Engineer: The target is a thioesterase from Marinobacter: MSQKNSHFKALTSLYLSSTSDAWIRPNIELEIGYCSISVRLTPFSNSPWGVVKESVIFQLLHDASLLAANTQETSRLAKCYKFELQPFQALWESRVAAVARVIHSDLHQWTIESTIYDEAENEIAWARSWFSRSNVLLETIAPYKNQMLKSSQDWN

The starting design is an 80-residue minibinder: GLEKILYYIKAYIKELLEIAEDFINDVKEAIEEGGEDVLEKIEEAIEKFQRNVKSLNKMFVDHMKEYLAWDAAQRAAANQ

The predicted pose of the binder on its target:
């Protein structure tokens, strides 16, 4: 298994373990500078007055953006330091996808654009976000480290 | 009220059935694909099923707690 594939598997393990009770039927797709998180949204993501919580929209866009940035960073966990959100329309109970792409990167930061699509491919919300390297080393995060160890064993 | 509680219970059952269908399809796909790793694929499907049910149960319980508190507050305000 290539180093890139091992890193992506480890990022996926890290994310799913840290959000194990946040999403139903999550699917994570990673490539260099790219992430898609698709999940099933249920009425249980709604406020009591019946609208999807904006915190859920933020979490999807933020998390997809973080993973997109971290596809290009194998040592440190990325951390958001600025986030701009523009909602376009109400989100209904459906399978949705948050798709994030790195649009610019340098030694200090990543700029990410991300969009939530509903099942009919309508654009629900858009974000631009800025990430930097945090002080948290990926190798110290157990789900990430354990998956990297599994990947090295599979090369035997 | 009651109507909304019944709606949430029906939604829970619907989501549980969809998770079960995904599990069945995962197992069916693993068996049809075959090969030396069929058991490993089935074990992965079981883990995925368990994770999804755990997530659904937590989300449902947390939501119902929030809704019932809000609904009670709405009724108290309306009565006063």
């Amino acid at each position: 298994m290539s180093q890139k594939n091992s890193h992506f598997k480890a990022l996926t393990s890290l994310y799913l373990s840290s959000t194990s009770d946040a999403w139903i039927r999550p699917n994570i797709e990673l490539e260099i500078g790219y992430c898609s998180i698709s999940v099933r949204l249920t009425p249980f993501s709604n406020s009591p007055w019946g609208v999807v919580k904006e915190s859920v929209i933020f979490q999807l866009l933020h998390d997809a953006s973080l993973l997109a940035a971290n596809t290009q960073e194998t040592s440190r966990l990325a951390k958001c330091y600025k986030f701009e959100l523009q909602p376009f329309q109400a989100l209904w109970e459906s399978r949705v996808a948050a798709v994030a792409r790195v649009i610019h990167s340098d030694l200090h930061q990543w700029t990410i654009e991300s969009t939530i699509y509903d099942e009919a491919e309508n654009e629900i919300a858009w974000a631009r976000s800025w990430f930097s390297r945090s002080n948290v080393l990926l190798e110290t995060i157990a789900p990430y480290k354990n998956q990297m160890l599994k990947s090295s064993q599979d090369w035997n | 009220g009651l109507e909304k509680i019944l709606y949430y219970i029906k939604a829970y059952i619907k989501e549980l059935l969809e998770i079960a269908e995904d599990f069945i399809n995962d197992v069916k796909e693993a068996i049809e694909e075959g090969g030396e790793d069929v058991l490993e694929k089935i074990e992965e499907a079981i883990e995925k099923f368990q994770r999804n049910v755990k997530s659904l149960n937590k989300m449902f319980v947390d939501h119902m707690k929030e809704y019932l508190a809000w609904d009670a507050a709405q009724r108290a305000a309306a009565n006063q």

How does it sit?

Analyst: Both its helices face the target. Binder Y8, A11, Y12, L56, F60 and H63 surround target F44. Binder E15, E18 and D22 form salt bridges with target R25, while binder W70 rests on target P48. All structures and outcomes here are computed predictions, plausible but unconfirmed by measurement. Each variant is compared with the reference, the best design so far.

Engineer: Is W70->R likely to gain or lose affinity?

Analyst: It is predicted to lose it, so the start remains the reference. Arginine on helix 2 still meets target P48, but binder E66 stops packing there. A broad indole probably covers proline better than a flexible, charged chain does.

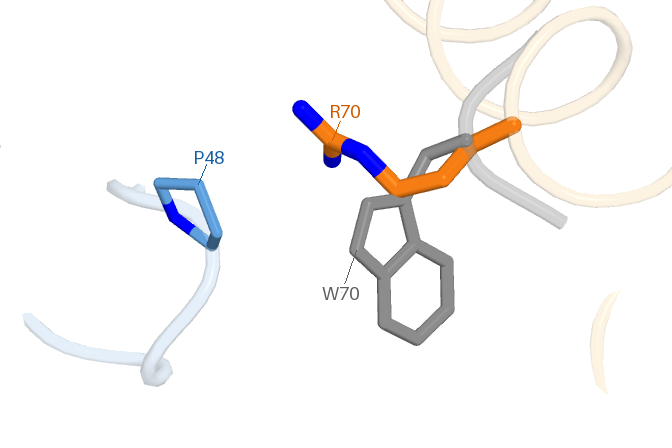
W70->R beside target P48, with the old binder laid onto the new pose, the old side chain gray, the new orange and the target blue. Only one of the repeated predictions is pictured each time, with dashes for its possible hydrogen bonds; the text counts only contacts that most of the models share.

Engineer: Say we put in G1->S/M59->L/R75->Q. Gain, loss, or no real change?

Analyst: A predicted gain, and this becomes the reference. On helix 2, L59 packs against target I24 as methionine did. Binder positions 1, in a loop, and 75, on helix 2, make no lasting contact before or after. The less flexible leucine may help, but its effect isn't isolated.

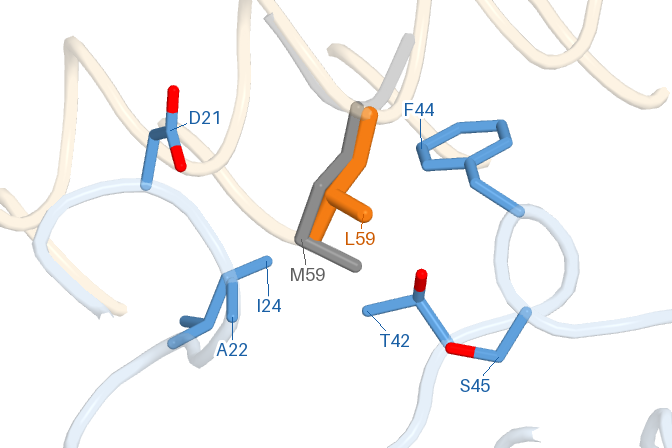
M59->L among target D21, I24, T42 and F44.

Engineer: In the model, does L59->F tighten or loosen the complex?

Analyst: It loosens the modelled complex greatly, so leucine stays. The ring reaches target A22 and W23 as well as I24. Touching more doesn't mean fitting better, and it may be too bulky here.

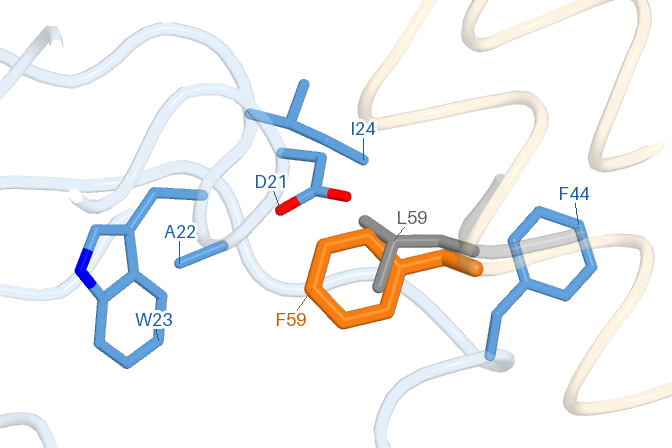
L59->F beside target A22, W23 and I24.

Engineer: How is affinity likely to move with A11->V/L59->F/A69->E?

Analyst: It is expected to fall sharply, and the reference holds. Binder A11 touched target P43 and F44, binder L59 touched target I24, and A69 on helix 2 had no steady partner. The variant has no reliable pose, so its contacts are unknown. F59 is a suspect, having already hurt alone.

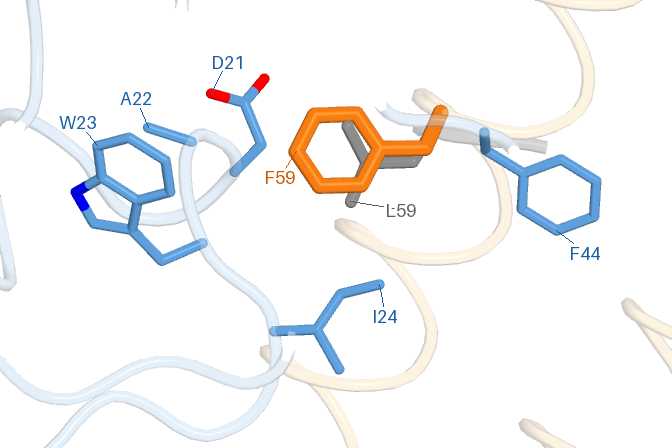
L59->F near target D21, W23, I24 and F44.

Engineer: Suppose we make only A11->V. Gain or loss?

Analyst: A predicted gain, and V11 joins the reference. This helix 1 position still contacts target P43 and F44, and valine may fill that nonpolar space more fully. Binder K54 also gains a hydrogen bond to target S20, while binder Y8 leaves target P43.

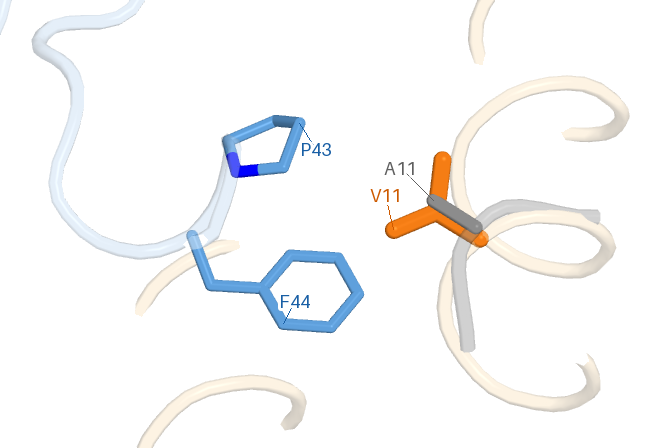
A11->V against target P43 and F44.

Engineer: Does L39->E/K48->A/L56->R tighten or loosen the modelled complex?

Analyst: It tightens it in the model, and all three helix 2 changes carry forward. Binder L56 lay against target I24 and F44. R56 instead hydrogen-bonds to the target's D21 backbone and to T42, which it also packs against. The pose shifts, and binder E15 trades its salt bridges with target R25 and R40 for a hydrogen bond to T42 and packing against I24 and F44. Binder positions 39 and 48 have no steady contact either way, so arginine's long polar reach is the likeliest cause, though it isn't tested alone.

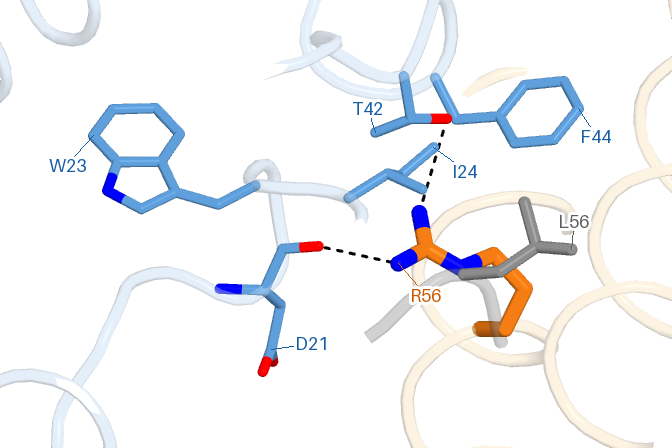
L56->R among target D21, I24, T42 and F44.

Engineer: Would you expect E21->F/F60->N/H63->R to gain or lose affinity?

Analyst: A large loss is expected, so the reference stands. On helix 1, E21 paired with target R25, while F60 and H63 on helix 2 lay against target F44. No dependable pose emerges. Removing an acid and two rings plausibly weakens both patches.

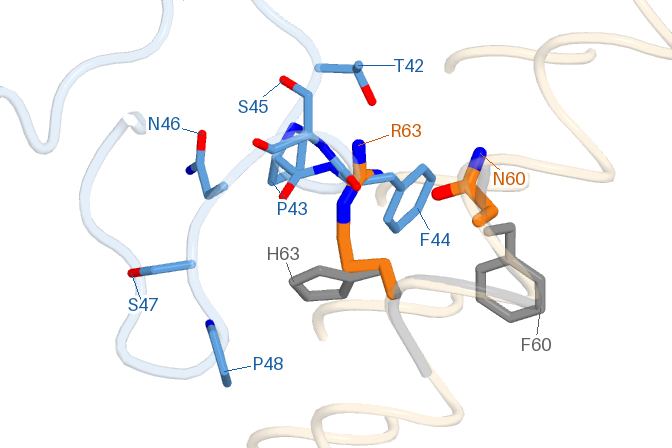
H63->R and F60->N laid onto the earlier pose, near target F44, N46 and P48.

Engineer: Say we introduce R56->P. What happens to binding?

Analyst: A predicted loss, so arginine stays. Proline touches target I24 but cannot donate the hydrogen bonds to D21 and T42, and it may strain helix 2. Binder E15 regains target R40 but loses its hold on T42 and F44.

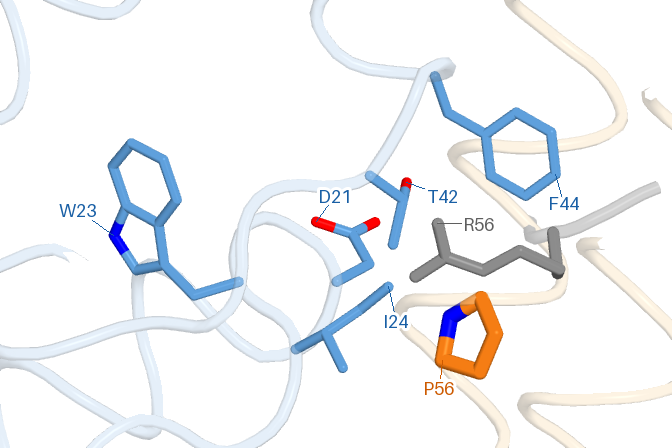
R56->P near target D21, I24 and T42.

Engineer: Is the modelled complex tighter or looser with L59->H/F60->W/W70->L?

Analyst: Much looser in the model, and none is kept. In the reference, these helix 2 residues cover target D21, F44 and the P48 and W49 pair, respectively. The variant can't be placed with confidence, so crowding near F44 and poorer coverage of P48 are only guesses.

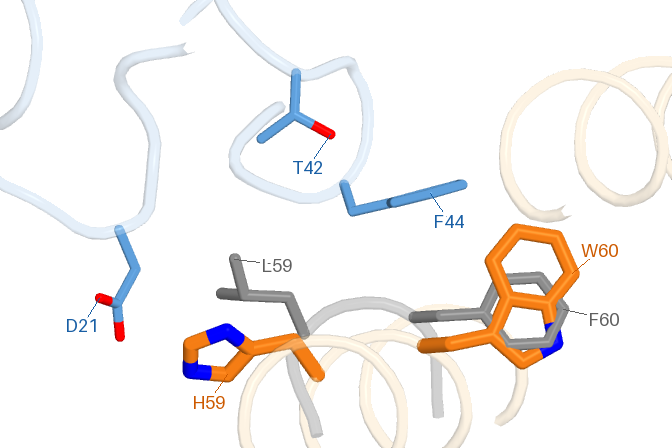
L59->H and F60->W laid onto the earlier pose, near target D21, T42 and F44.

Engineer: Assess Y8->W/Y67->G/W70->I for affinity.

Analyst: It is expected to lose a great deal, leaving the reference unchanged. Binder Y8 met target F44, binder Y67 grazed target P48, and binder W70 covered target P48 and W49. There is no trustworthy new pose. Reshaped aromatic contacts could matter, as could a glycine that destabilizes helix 2.

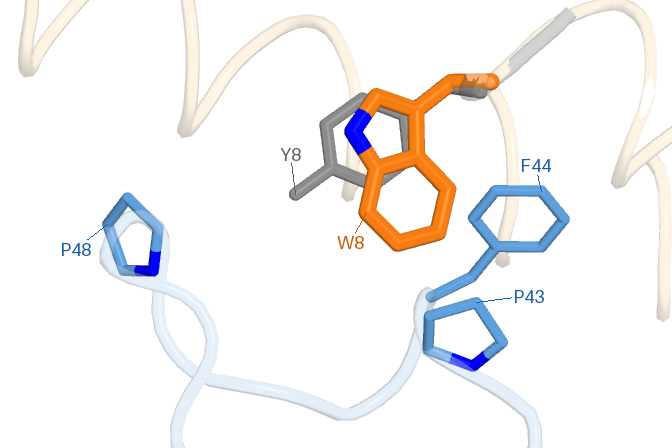
Y8->W laid onto the earlier pose, near target P43, F44 and P48.

Engineer: Suppose we make Y8->V. Gain, loss, or neither?

Analyst: A large predicted loss, so tyrosine stays. This single helix 1 change leaves the binder without a convincing placement. Valine is probably too short to replace the ring against target F44.

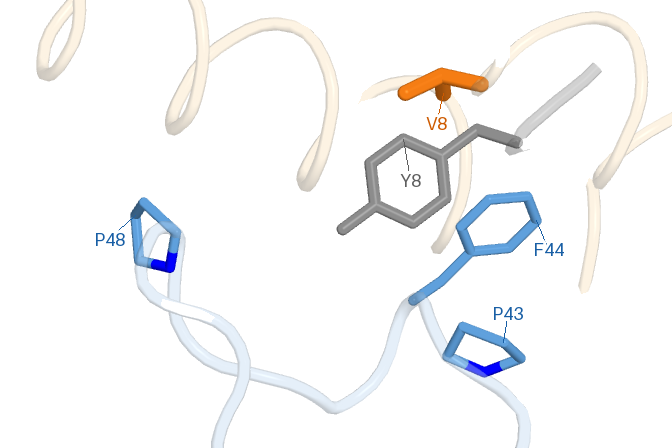
Y8->V near target P43, F44 and P48.

Engineer: In the model, does E18->D/S55->Y/F60->Y tighten or loosen things?

Analyst: It loosens the modelled complex markedly, and the reference holds. On helix 1, D18 keeps the packing with target R25 and the salt bridge to R40, but loses the backbone hydrogen bond with R25. On helix 2, Y55 only brushes target D21, where serine made a hydrogen bond. Binder Y60 still meets target F44, but binder R56 loses its bond to target T42. The lost hydrogen bonds may together explain the drop.

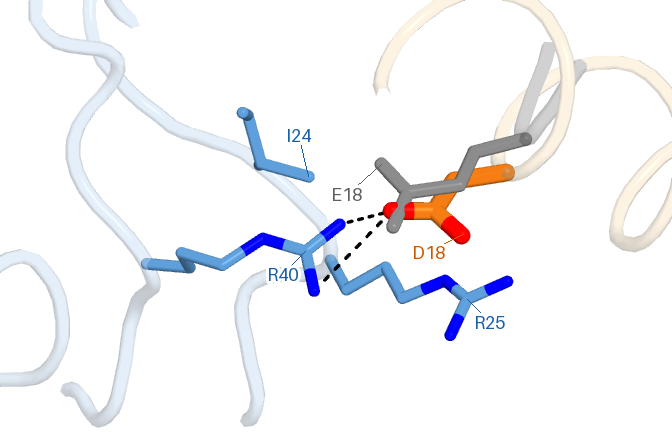
E18->D beside target I24, R25 and R40.

Engineer: Does predicted affinity rise or fall with D22->W/S55->Y/H63->Y?

Analyst: It is predicted to fall greatly, so none carries forward. On helix 1, W22 replaces a salt bridge to target R25 with packing against I24 and R25. Binder Y55 moves from target D21 to A22, and binder Y63 reaches target N46 and P48 besides F44. Target R25 gains binder D26 but loses binder E18 and E21. The added packing apparently cannot make up for the disturbed polar contacts.

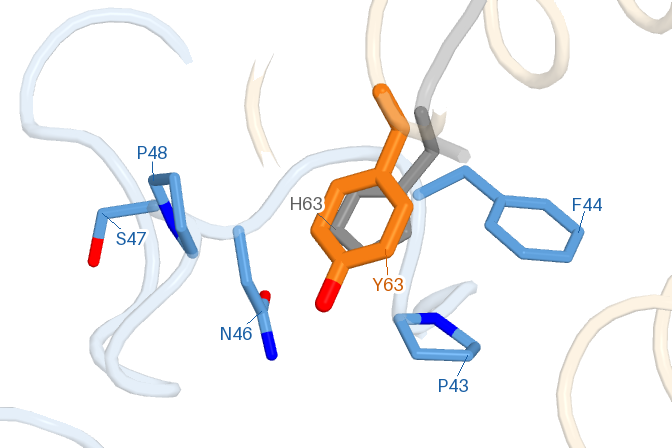
H63->Y beside target F44, N46 and P48.

Engineer: Say we build in Y12->V/E18->D/R56->N. Gain or loss?

Analyst: A steep predicted loss, and the reference stays. V12 on helix 1 still touches target F44, but binder D18 hardly reaches target R25. Binder N56 rests on target I24 without arginine's hydrogen bonds, and binder E15 returns from target T42 and F44 to R25 and R40. All three side chains are shorter, so reach may be the problem.

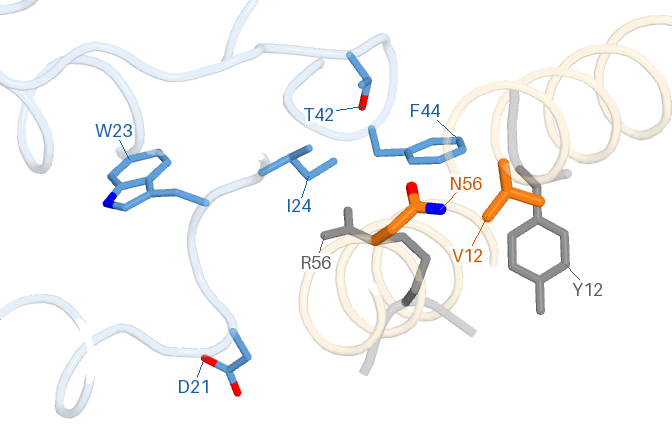
R56->N and Y12->V among target D21, I24, T42 and F44.

Engineer: Does Y12->S/E15->D/H63->N make the computed complex tighter or looser?

Analyst: Far looser, as computed, so these are dropped. All three original residues touched target F44, and binder E15 also engaged target I24 and T42. The new pose is too uncertain to read, but smaller polar groups probably leave F44 poorly enclosed.

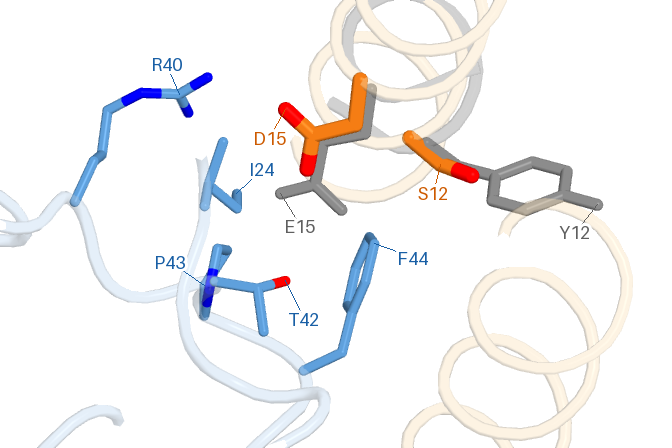
E15->D and Y12->S laid onto the earlier pose, near target I24, T42 and F44.

Engineer: Is Y12->F/R56->K/F60->L likely to gain or lose affinity?

Analyst: It is predicted to lose heavily, and the reference stands. Binder Y12 and F60 flanked target F44, while binder R56 bridged target D21 and T42. Though conservative, these changes remove a hydroxyl, a guanidinium group and a ring. With no credible pose, contacts can't tell us which matters.

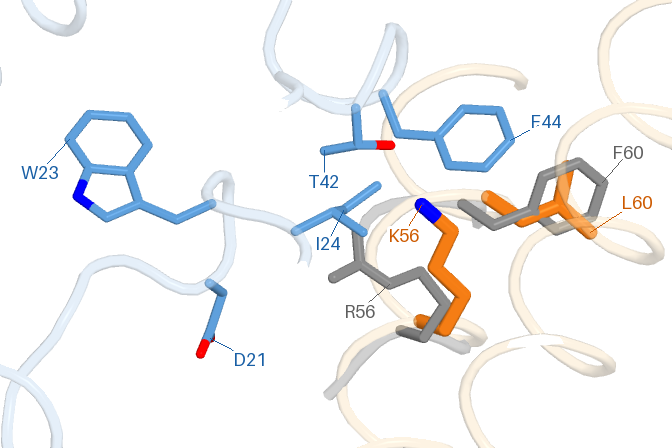
R56->K and F60->L laid onto the earlier pose, near target D21, T42 and F44.

Engineer: Which design comes out best?

Analyst: The one carrying G1->S/A11->V/L39->E/K48->A/L56->R/M59->L/R75->Q. It is predicted to bind far better than the start, with a confidently modelled interface.

Its sequence is: SLEKILYYIKVYIKELLEIAEDFINDVKEAIEEGGEDVEEKIEEAIEAFQRNVKSRNKLFVDHMKEYLAWDAAQQAAANQ

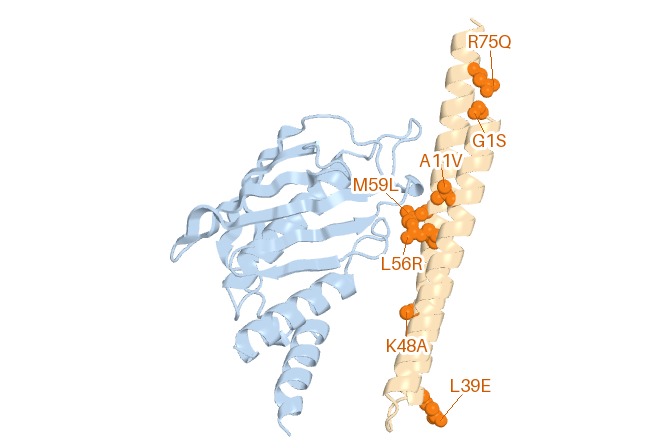
The whole final complex, with the target pale blue, the binder pale orange and side chains that differ from the start as orange spheres.

Engineer: What does this target want from a binder?

Analyst: The predictions favor enclosing target F44 with rings at binder Y8, Y12, F60 and H63, plus a compact valine at 11. Beside that cluster, they favor long polar side chains, with binder R56 bonding to target D21 and T42, and binder E15 to T42. Binder S55 and L59 sit against target D21. Acids at binder 18, 21 and 22 meet target R25 and R40, binder E66 pairs with target K53, and binder W70 covers target P48 and W49.

Single changes argue against valine at binder position 8, proline at 56, phenylalanine at 59 and arginine at 70. Combined changes suggest, less certainly, avoiding shorter acids at 15 and 18, bulky rings at 22 and 55, and the removal of rings around target F44.